# Minibinder design against a DUF7513 domain-containing protein

The target is a DUF7513 domain-containing protein from Halogeometricum borinquense.

Target sequence: MSLLEKYLAGFQLRSRKPTFEPGTRVSVFITGQDGTDLVARVGDSKIRITDAPVEYLNDRVLVEIDEFDDNDHVAEGTFIEKVGESSF

Starting binder: SSAKEIFARFIKIVASYSKKAATIAENAIRDIRKAESLEEIIRIAETALKRIVEPFKEEFSKEDYEEAVRKVKEGLKTLIVLIKLEEANQ

Computed backbone of the complex, before any changes:
């Protein structure tokens, strides 16, 4: 393997971005709005949430992950319900 | 591996960190295939990589974005040095 190929094989960028498996449910804080969708940030990843009432901005909600884009670390999710405080 | 292959692979690797970079990477790789000199390949790669990292600013933390930009610039410089060393060994 040439020096060029060895360098490329070892090249990577650091990411502190959690991933989200489609079909799972996650509890997240809604931190913003982008158009008609509400947005939650988890570390450096973003979840775009459809069907969430705007009054839940700055609330914790349960979201079902519909799709996750590995390249830009953005998930698409559907609002399920507002989550109350939990001891879990 | 040819210079065209090496720089195309580097562009693909960096672009894999954001889906928003995919079209820019594809266009750059197509242009690299048409290039007629190492200097042209380098210019295409440098121009593309500057655009490829732009979406990282929104998708990475500030610290990770700054480090990513530094690593990509260092990687480009390193590949240029290594490819010129391989050419000198011919």
């Amino acid at each position: 393997m040439s020096l060029l190929e060895k360098y490329l094989a070892g090249f990577q960028l650091r990411s502190r971005k959690p991933t989200f498996e489609p079909g799972t449910r996650v509890s997240v804080f809604i931190t913003g709005q982008d158009g008609t969708d509400l947005v939650a940030r988890v570390g450096d990843s973003k979840i775009r949430i459809t069907d969430a009432p705007v009054e839940y901005l700055n609330d914790r909600v349960l979201v079902e992950i519909d799709e996750f884009d590995d390249n830009d670390h953005v998930a698409e999710g559907t609002f399920i319900e507002k989550v109350g405080e939990s001891s879990f | 591996s040819s210079a065209k292959e090496i720089f195309a692979r580097f562009i693909k690797i960096v672009a894999s960190y954001s889906k928003k970079a995919a079209t820019i990477a594809e266009n750059a790789i197509r242009d690299i295939r048409k290039a007629e000199s190492l200097e042209e390949i380098i210019r295409i790669a440098e121009t593309a990589l500057k655009r490829i990292v732009e979406p990282f600013k929104e998708e990475f933390s500030k610290e990770d974005y700054e480090e990513a930009v530094r690593k990509v610039k260092e990687g480009l410089k390193t590949l240029i040095v290594l490819i010129k060393l391989e050419e000198a060994n011919q």

All structures and binding effects described here were computed, not measured.

1. The first mutant changed binder Ile6 to Gln, Lys20 to Phe, Glu59 to Arg and Leu79 to Trp. Ile6 had rested on target Leu4 and Leu8, and Leu79 on Tyr7 and Leu8; Glu59 grazed Asp44, and Lys20 had no lasting contact. The mutant was predicted to bind much worse than its parent, the starting design, and could not be placed reliably. Polar Gln or bulky Trp may have disrupted packing against the target's greasy helix.

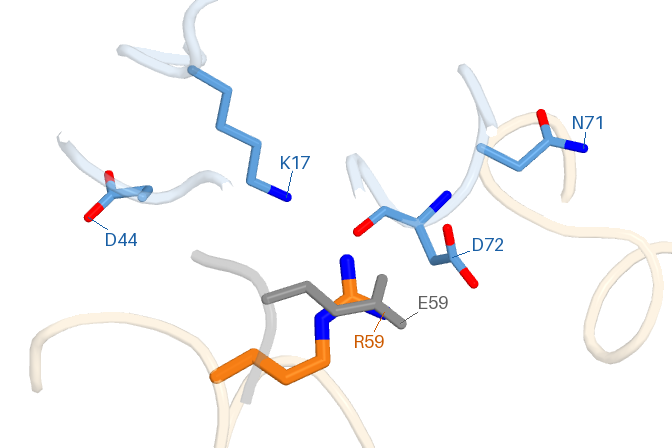
Binder Glu59 to Arg near target Lys17 and Asp44, with the old side chain gray, the new one orange and target residues blue. These views use one predicted model apiece and draw its polar contacts as dashes; a bond that most other predictions lack is treated as absent in the text.

2. Binder Val14 went to Leu, Ala68 to Tyr and Lys71 to Met. Val14 had touched target Phe11, Ala68 had touched Leu13, and Lys71 both. These substitutions were expected to hurt badly. No dependable pose emerged, perhaps because the larger residues crowded this hydrophobic loop.

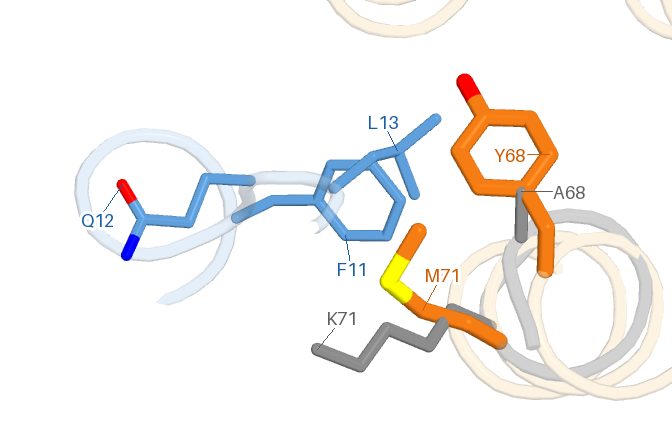
Lys71 to Met and Ala68 to Tyr, with target Phe11, Gln12 and Leu13.

3. This mutant combined binder Val14 to Trp, Phe60 to Asn, Ala68 to Leu and Val72 to Ala. Val14 and Ala68 had met target Phe11 and Leu13 respectively, while Phe60 brushed Arg14 and Val72 brushed Phe11. The set was predicted to diminish binding and left the pose uncertain. Crowding at binder positions 14 and 68 was again a possible cause.

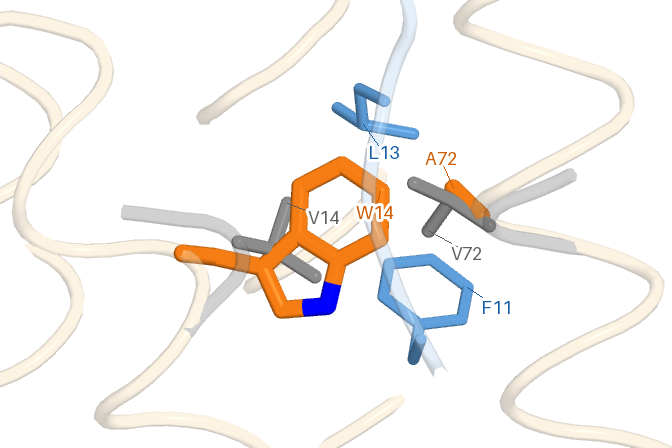
Val14 to Trp and Val72 to Ala, with target Phe11 and Leu13.

4. Binder Phe60, a loop residue in faint contact with target Arg14, was changed to Pro. The mutant was predicted to bind worse, and its placement was unclear. So small a contact explained little; proline may have constrained the loop unfavorably.

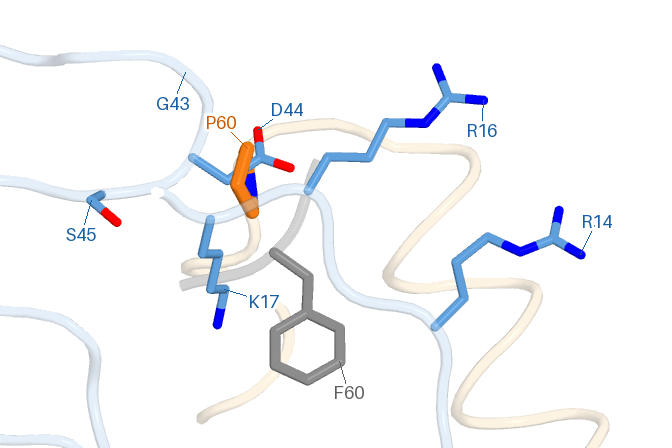
Phe60 to Pro, with target Arg14, Arg16 and Asp44.

5. The substitutions were binder Arg9 to Tyr, Phe10 to Trp, Ser16 to Thr and Thr78 to Arg. Arg9 had lain against target Leu8, Phe10 against Leu8 and Phe11, and Thr78 against Tyr7; Ser16 had no regular partner. Predicted binding was far worse, with no trustworthy pose. Added bulk and a relocated charge may have suited this nonpolar surface poorly.

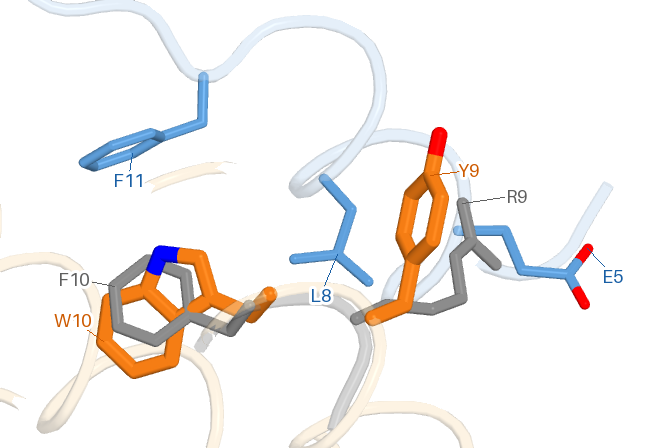
Arg9 to Tyr and Phe10 to Trp, with target Glu5, Leu8 and Phe11.

6. Binder Lys19 went to Leu, Phe60 to Asn and Leu79 to Thr. Lys19 had made no consistent contact, Phe60 had skimmed target Arg14, and Leu79 had packed against Tyr7 and Leu8. The mutant was predicted to bind better and became the parent. Its pose shifted, with Leu19 lightly touching target Ser27, Val28 and Val42, Asn60 grazing Ser15 and Arg16, and Thr79 grazing Leu4, Tyr7 and Leu8. Binder Lys4 now reached target Phe88, while Lys12 lay on Phe29 and hydrogen-bonded to the Asn58 backbone. The gain probably came from engaging the target's strands, though no single substitution could be credited.

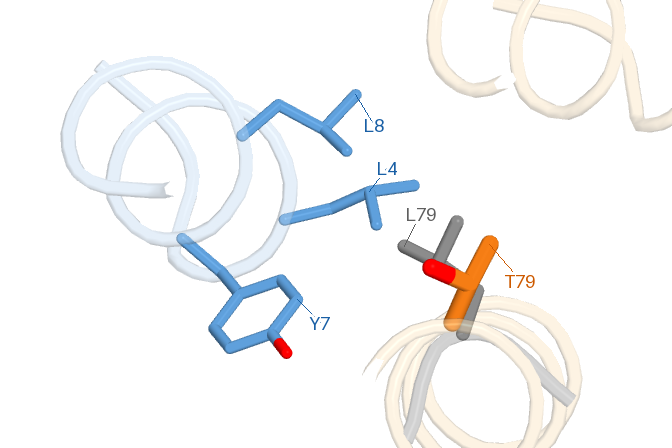
Leu79 to Thr, with target Leu4, Tyr7 and Leu8.

7. Next came binder Ile13 to Arg, Ser16 to Ala, Glu59 to Arg and Glu74 to Asp. Ile13 had covered target Leu8, and Ser16 had shared a backbone hydrogen bond with Gly43; Glu59 and Glu74 just reached Arg16 and Tyr7 respectively. Together they were expected to hurt greatly, and no pose was reliable. Arg13 may have buried a charge, and Arg59 may have repelled target Arg16.

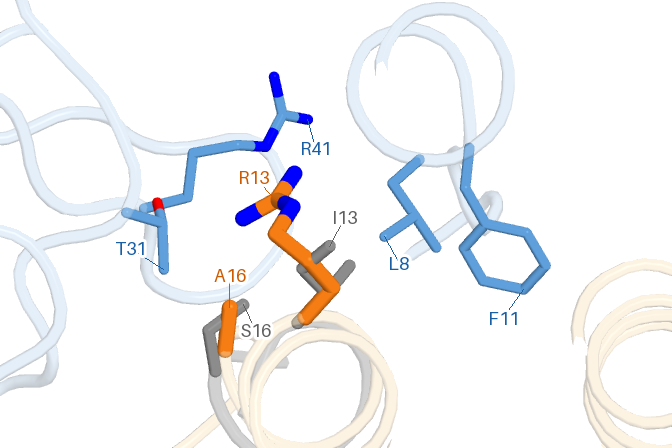
Ile13 to Arg and Ser16 to Ala, with target Leu8, Phe11, Thr31 and Arg41.

8. Binder Tyr17 was changed to Leu. It had packed against target Gln12, Leu13, Ser15 and Gly43, and hydrogen-bonded to Arg41 and the Leu13 backbone. The substitution was predicted to diminish binding. Leu17 kept only the packing on Leu13, and a new salt bridge from binder Glu59 to target Arg16 did not compensate. This partly polar site apparently favored tyrosine's broad ring and hydroxyl.

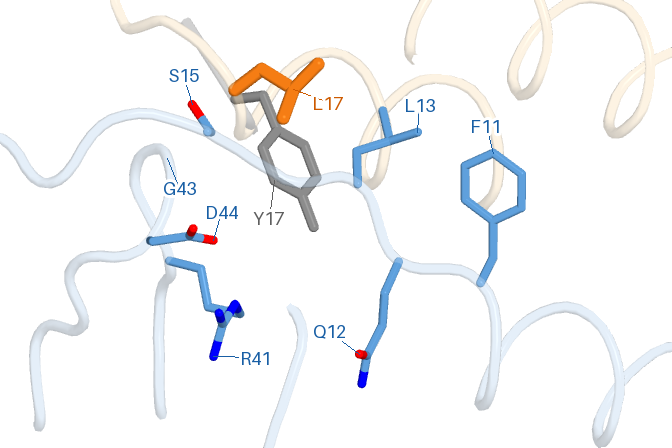
Tyr17 to Leu, with target Gln12, Leu13, Ser15, Arg41 and Gly43.

9. Binder Glu59 went to Asp, Lys71 to Ile and Leu82 to Met. Glu59 had brushed target Arg16, Lys71 had lain on Leu13 and hydrogen-bonded to the Gln12 backbone, and Leu82 had met Leu3 and Leu4. The mutant was predicted to bind far worse and could not be positioned with confidence. One possible cause was that Ile cannot supply lysine's side-chain hydrogen bond.

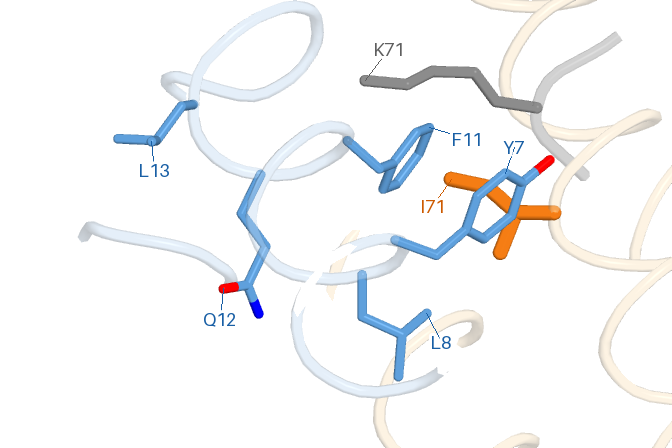
Lys71 to Ile, with target Phe11, Gln12 and Leu13.

10. This mutant carried binder Lys12 to Glu, Gly75 to His and Leu85 to Ala. Lys12 had contacted target Phe29 and the Asn58 backbone, Gly75 had skimmed Tyr7 and Phe11, and Leu85 had no steady partner. The combination was expected to hurt. Glu12 stayed on Phe29 and formed a salt bridge with Arg60, while His75 packed on Tyr7 and Phe11 and hydrogen-bonded to Tyr7. However, binder Arg9 left target Leu8, and Tyr17 lost Gln12 and Arg41. Those losses may have outweighed these and other new bonds.

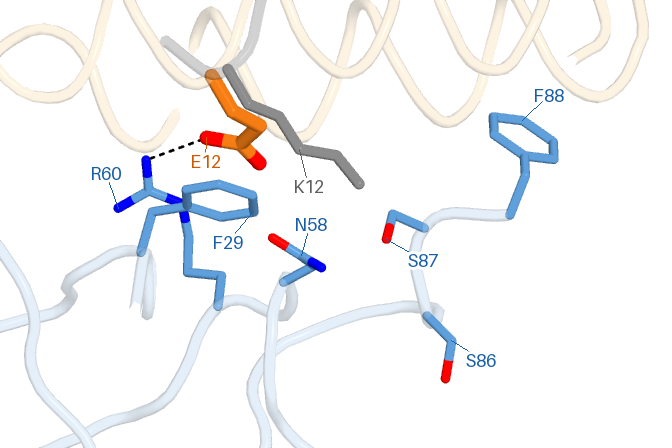
Lys12 to Glu, with target Phe29, Asn58 and Arg60.

11. Binder Val14 went to Ile, Ala22 to Met and Glu74 to Ile. Val14 had grazed target Phe11, Ala22 had rested on Arg60, and Glu74 had grazed Tyr7. The mutant was predicted to bind worse. Ile14 packed on Phe11 and Leu13, Met22 reached Val28, Phe29 and Val42, and Ile74 still only grazed Tyr7. The extra bulk may have displaced binder Tyr17, which gained a backbone bond to target Gly43 but lost its Gln12 packing and both earlier hydrogen bonds.

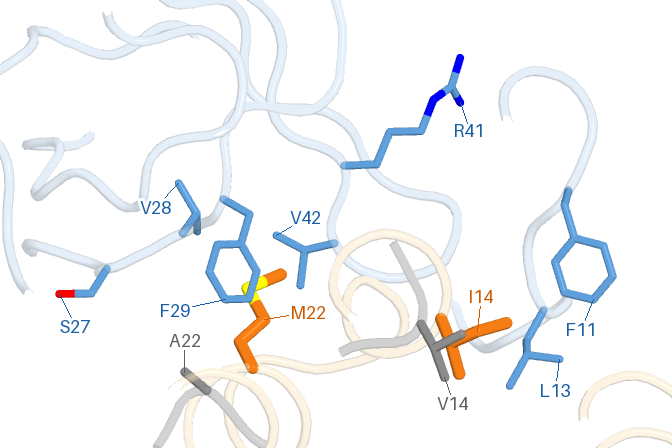
Ala22 to Met and Val14 to Ile, with target Phe11, Leu13, Val28, Phe29 and Val42.

12. The substitutions were binder Lys12 to Leu, Ala25 to Leu, Asp64 to Tyr and Gly75 to Ala. Lys12 and Ala25 had both touched target Phe29, with Lys12 also bonding to Asn58; Asp64 had formed a salt bridge with Arg14, and Gly75 had brushed Tyr7 and Phe11. They were predicted to diminish binding sharply, leaving no credible pose. Two leucines may have overfilled the space around Phe29.

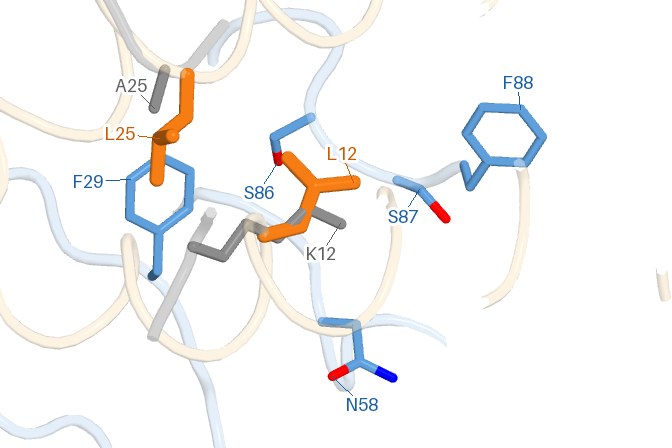
Lys12 to Leu and Ala25 to Leu, with target Phe29, Asn58 and Phe88.

13. Binder Leu19 went to Pro, Asn60 to Trp and Thr79 to Leu. All had made light contacts: Leu19 with target Ser27, Val28 and Val42, Asn60 with Ser15 and Arg16, and Thr79 with Leu4, Tyr7 and Leu8. Much worse binding was predicted, and the pose was unresolved. Replacing all three residues introduced in mutant 6 may have undone its shifted fit, and proline could have distorted the second helix.

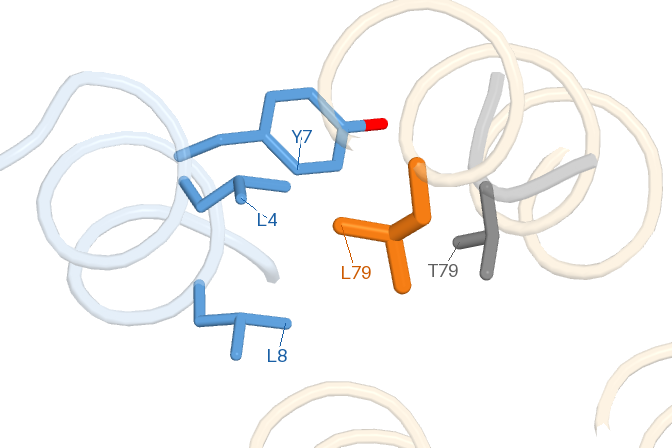
Thr79 to Leu, with target Leu4, Tyr7 and Leu8.

14. This mutant changed binder Lys12 to Ile, Asn60 to Glu, Asp64 to Glu and Glu86 to Leu. Lys12 had contacted target Phe29 and Asn58, Asn60 had grazed Ser15 and Arg16, Asp64 had paired with Arg14, and Glu86 had touched Leu4. The set was predicted to boost binding and was carried forward as the parent. Ile12 packed on Phe29 and Asn58, and Glu60 formed salt bridges with Arg14 and Arg16, while Glu64 and Leu86 had no lasting contacts. Binder Tyr17 traded its hydrogen bond to target Leu13 for one to Arg14, and Arg33 left Phe88. The new packing and charge pairing were plausible contributors, but neither was tested alone.

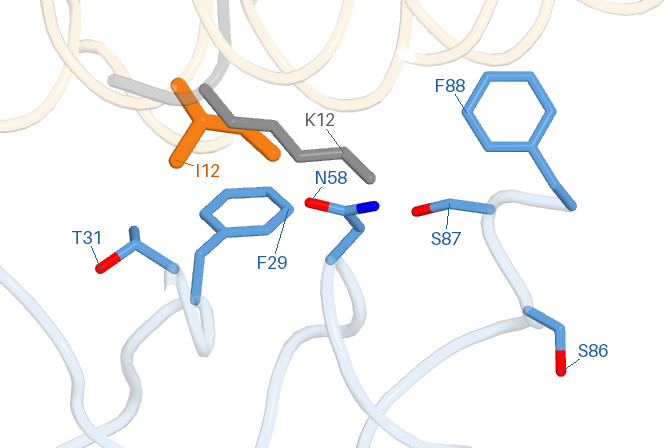
Lys12 to Ile, with target Phe29, Thr31 and Asn58.

15. Binder Ile12, which sat against target Phe29 and Asn58, was changed to His. This single substitution was expected to hurt severely, and no convincing pose remained. A rigid, polar ring probably fitted beside Phe29 less well than isoleucine's branched hydrocarbon.

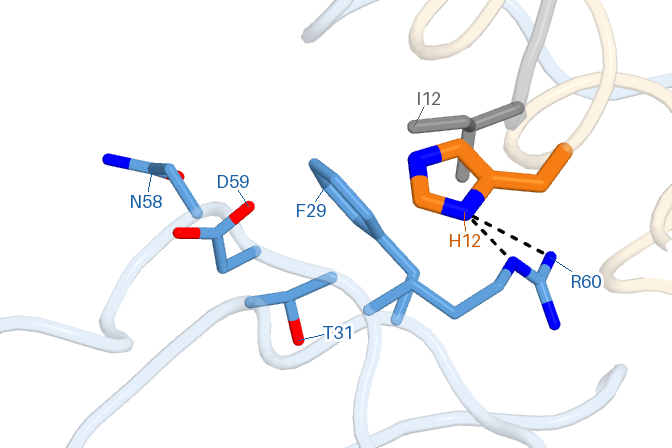
Ile12 to His, with target Phe29, Thr31 and Asn58.

16. Binder Leu85, which had no persistent target contact, was changed to Gln. The mutant was predicted to bind better and was kept. Gln85 also stayed clear of the target, although binder Arg33 regained its packing on target Phe88. The contacts offered no direct explanation; a polar residue may simply have suited this spot.

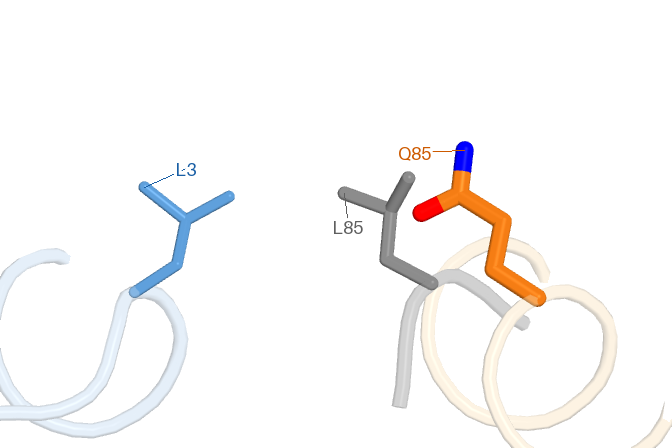
Leu85 to Gln, with target Leu3.

Mutant 16 was the best design overall, with a confidently modelled interface, and was predicted to bind far better than the start. It carried Lys12 to Ile, Lys19 to Leu, Phe60 to Glu, Asp64 to Glu, Leu79 to Thr, Leu85 to Gln and Glu86 to Leu.

Final binder: SSAKEIFARFIIIVASYSLKAATIAENAIRDIRKAESLEEIIRIAETALKRIVEPFKEEESKEEYEEAVRKVKEGLKTTIVLIKQLEANQ

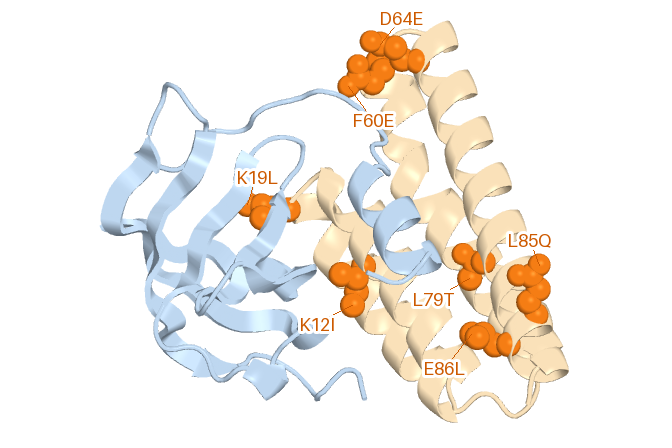
The final complex, with the target pale blue, the binder pale orange and side chains that differ from the start as orange spheres.

The predictions favored a binder covering two hydrophobic regions. Binder Ile6, Phe10, Ile13, Val14, Thr78 and Leu82 covered the target's helix and following loop, from Leu3 to Leu13. Binder Ile12, Ala22, Ala25 and Ile29 surrounded target Phe29, with Leu19 on Val26 and Val42. Around these regions, the favored binder residues were Tyr17 against target Leu13 and Arg14, Lys71 bonding to the Gln12 backbone, acidic Glu59 and Glu60 facing the Arg14–Arg16 loop, and Arg9 and Arg33 forming salt bridges with Glu5 and Glu85 respectively. Away from the interface, binder position 85 preferred Gln to Leu.

The clearest things to avoid in the binder were His at 12, Leu at 17 and Pro at 60, each predicted to hurt on its own. Larger residues at 14, 22, 25 and 68, and Arg at 13 or 59, also appeared unfavorable, but were tested only alongside other substitutions.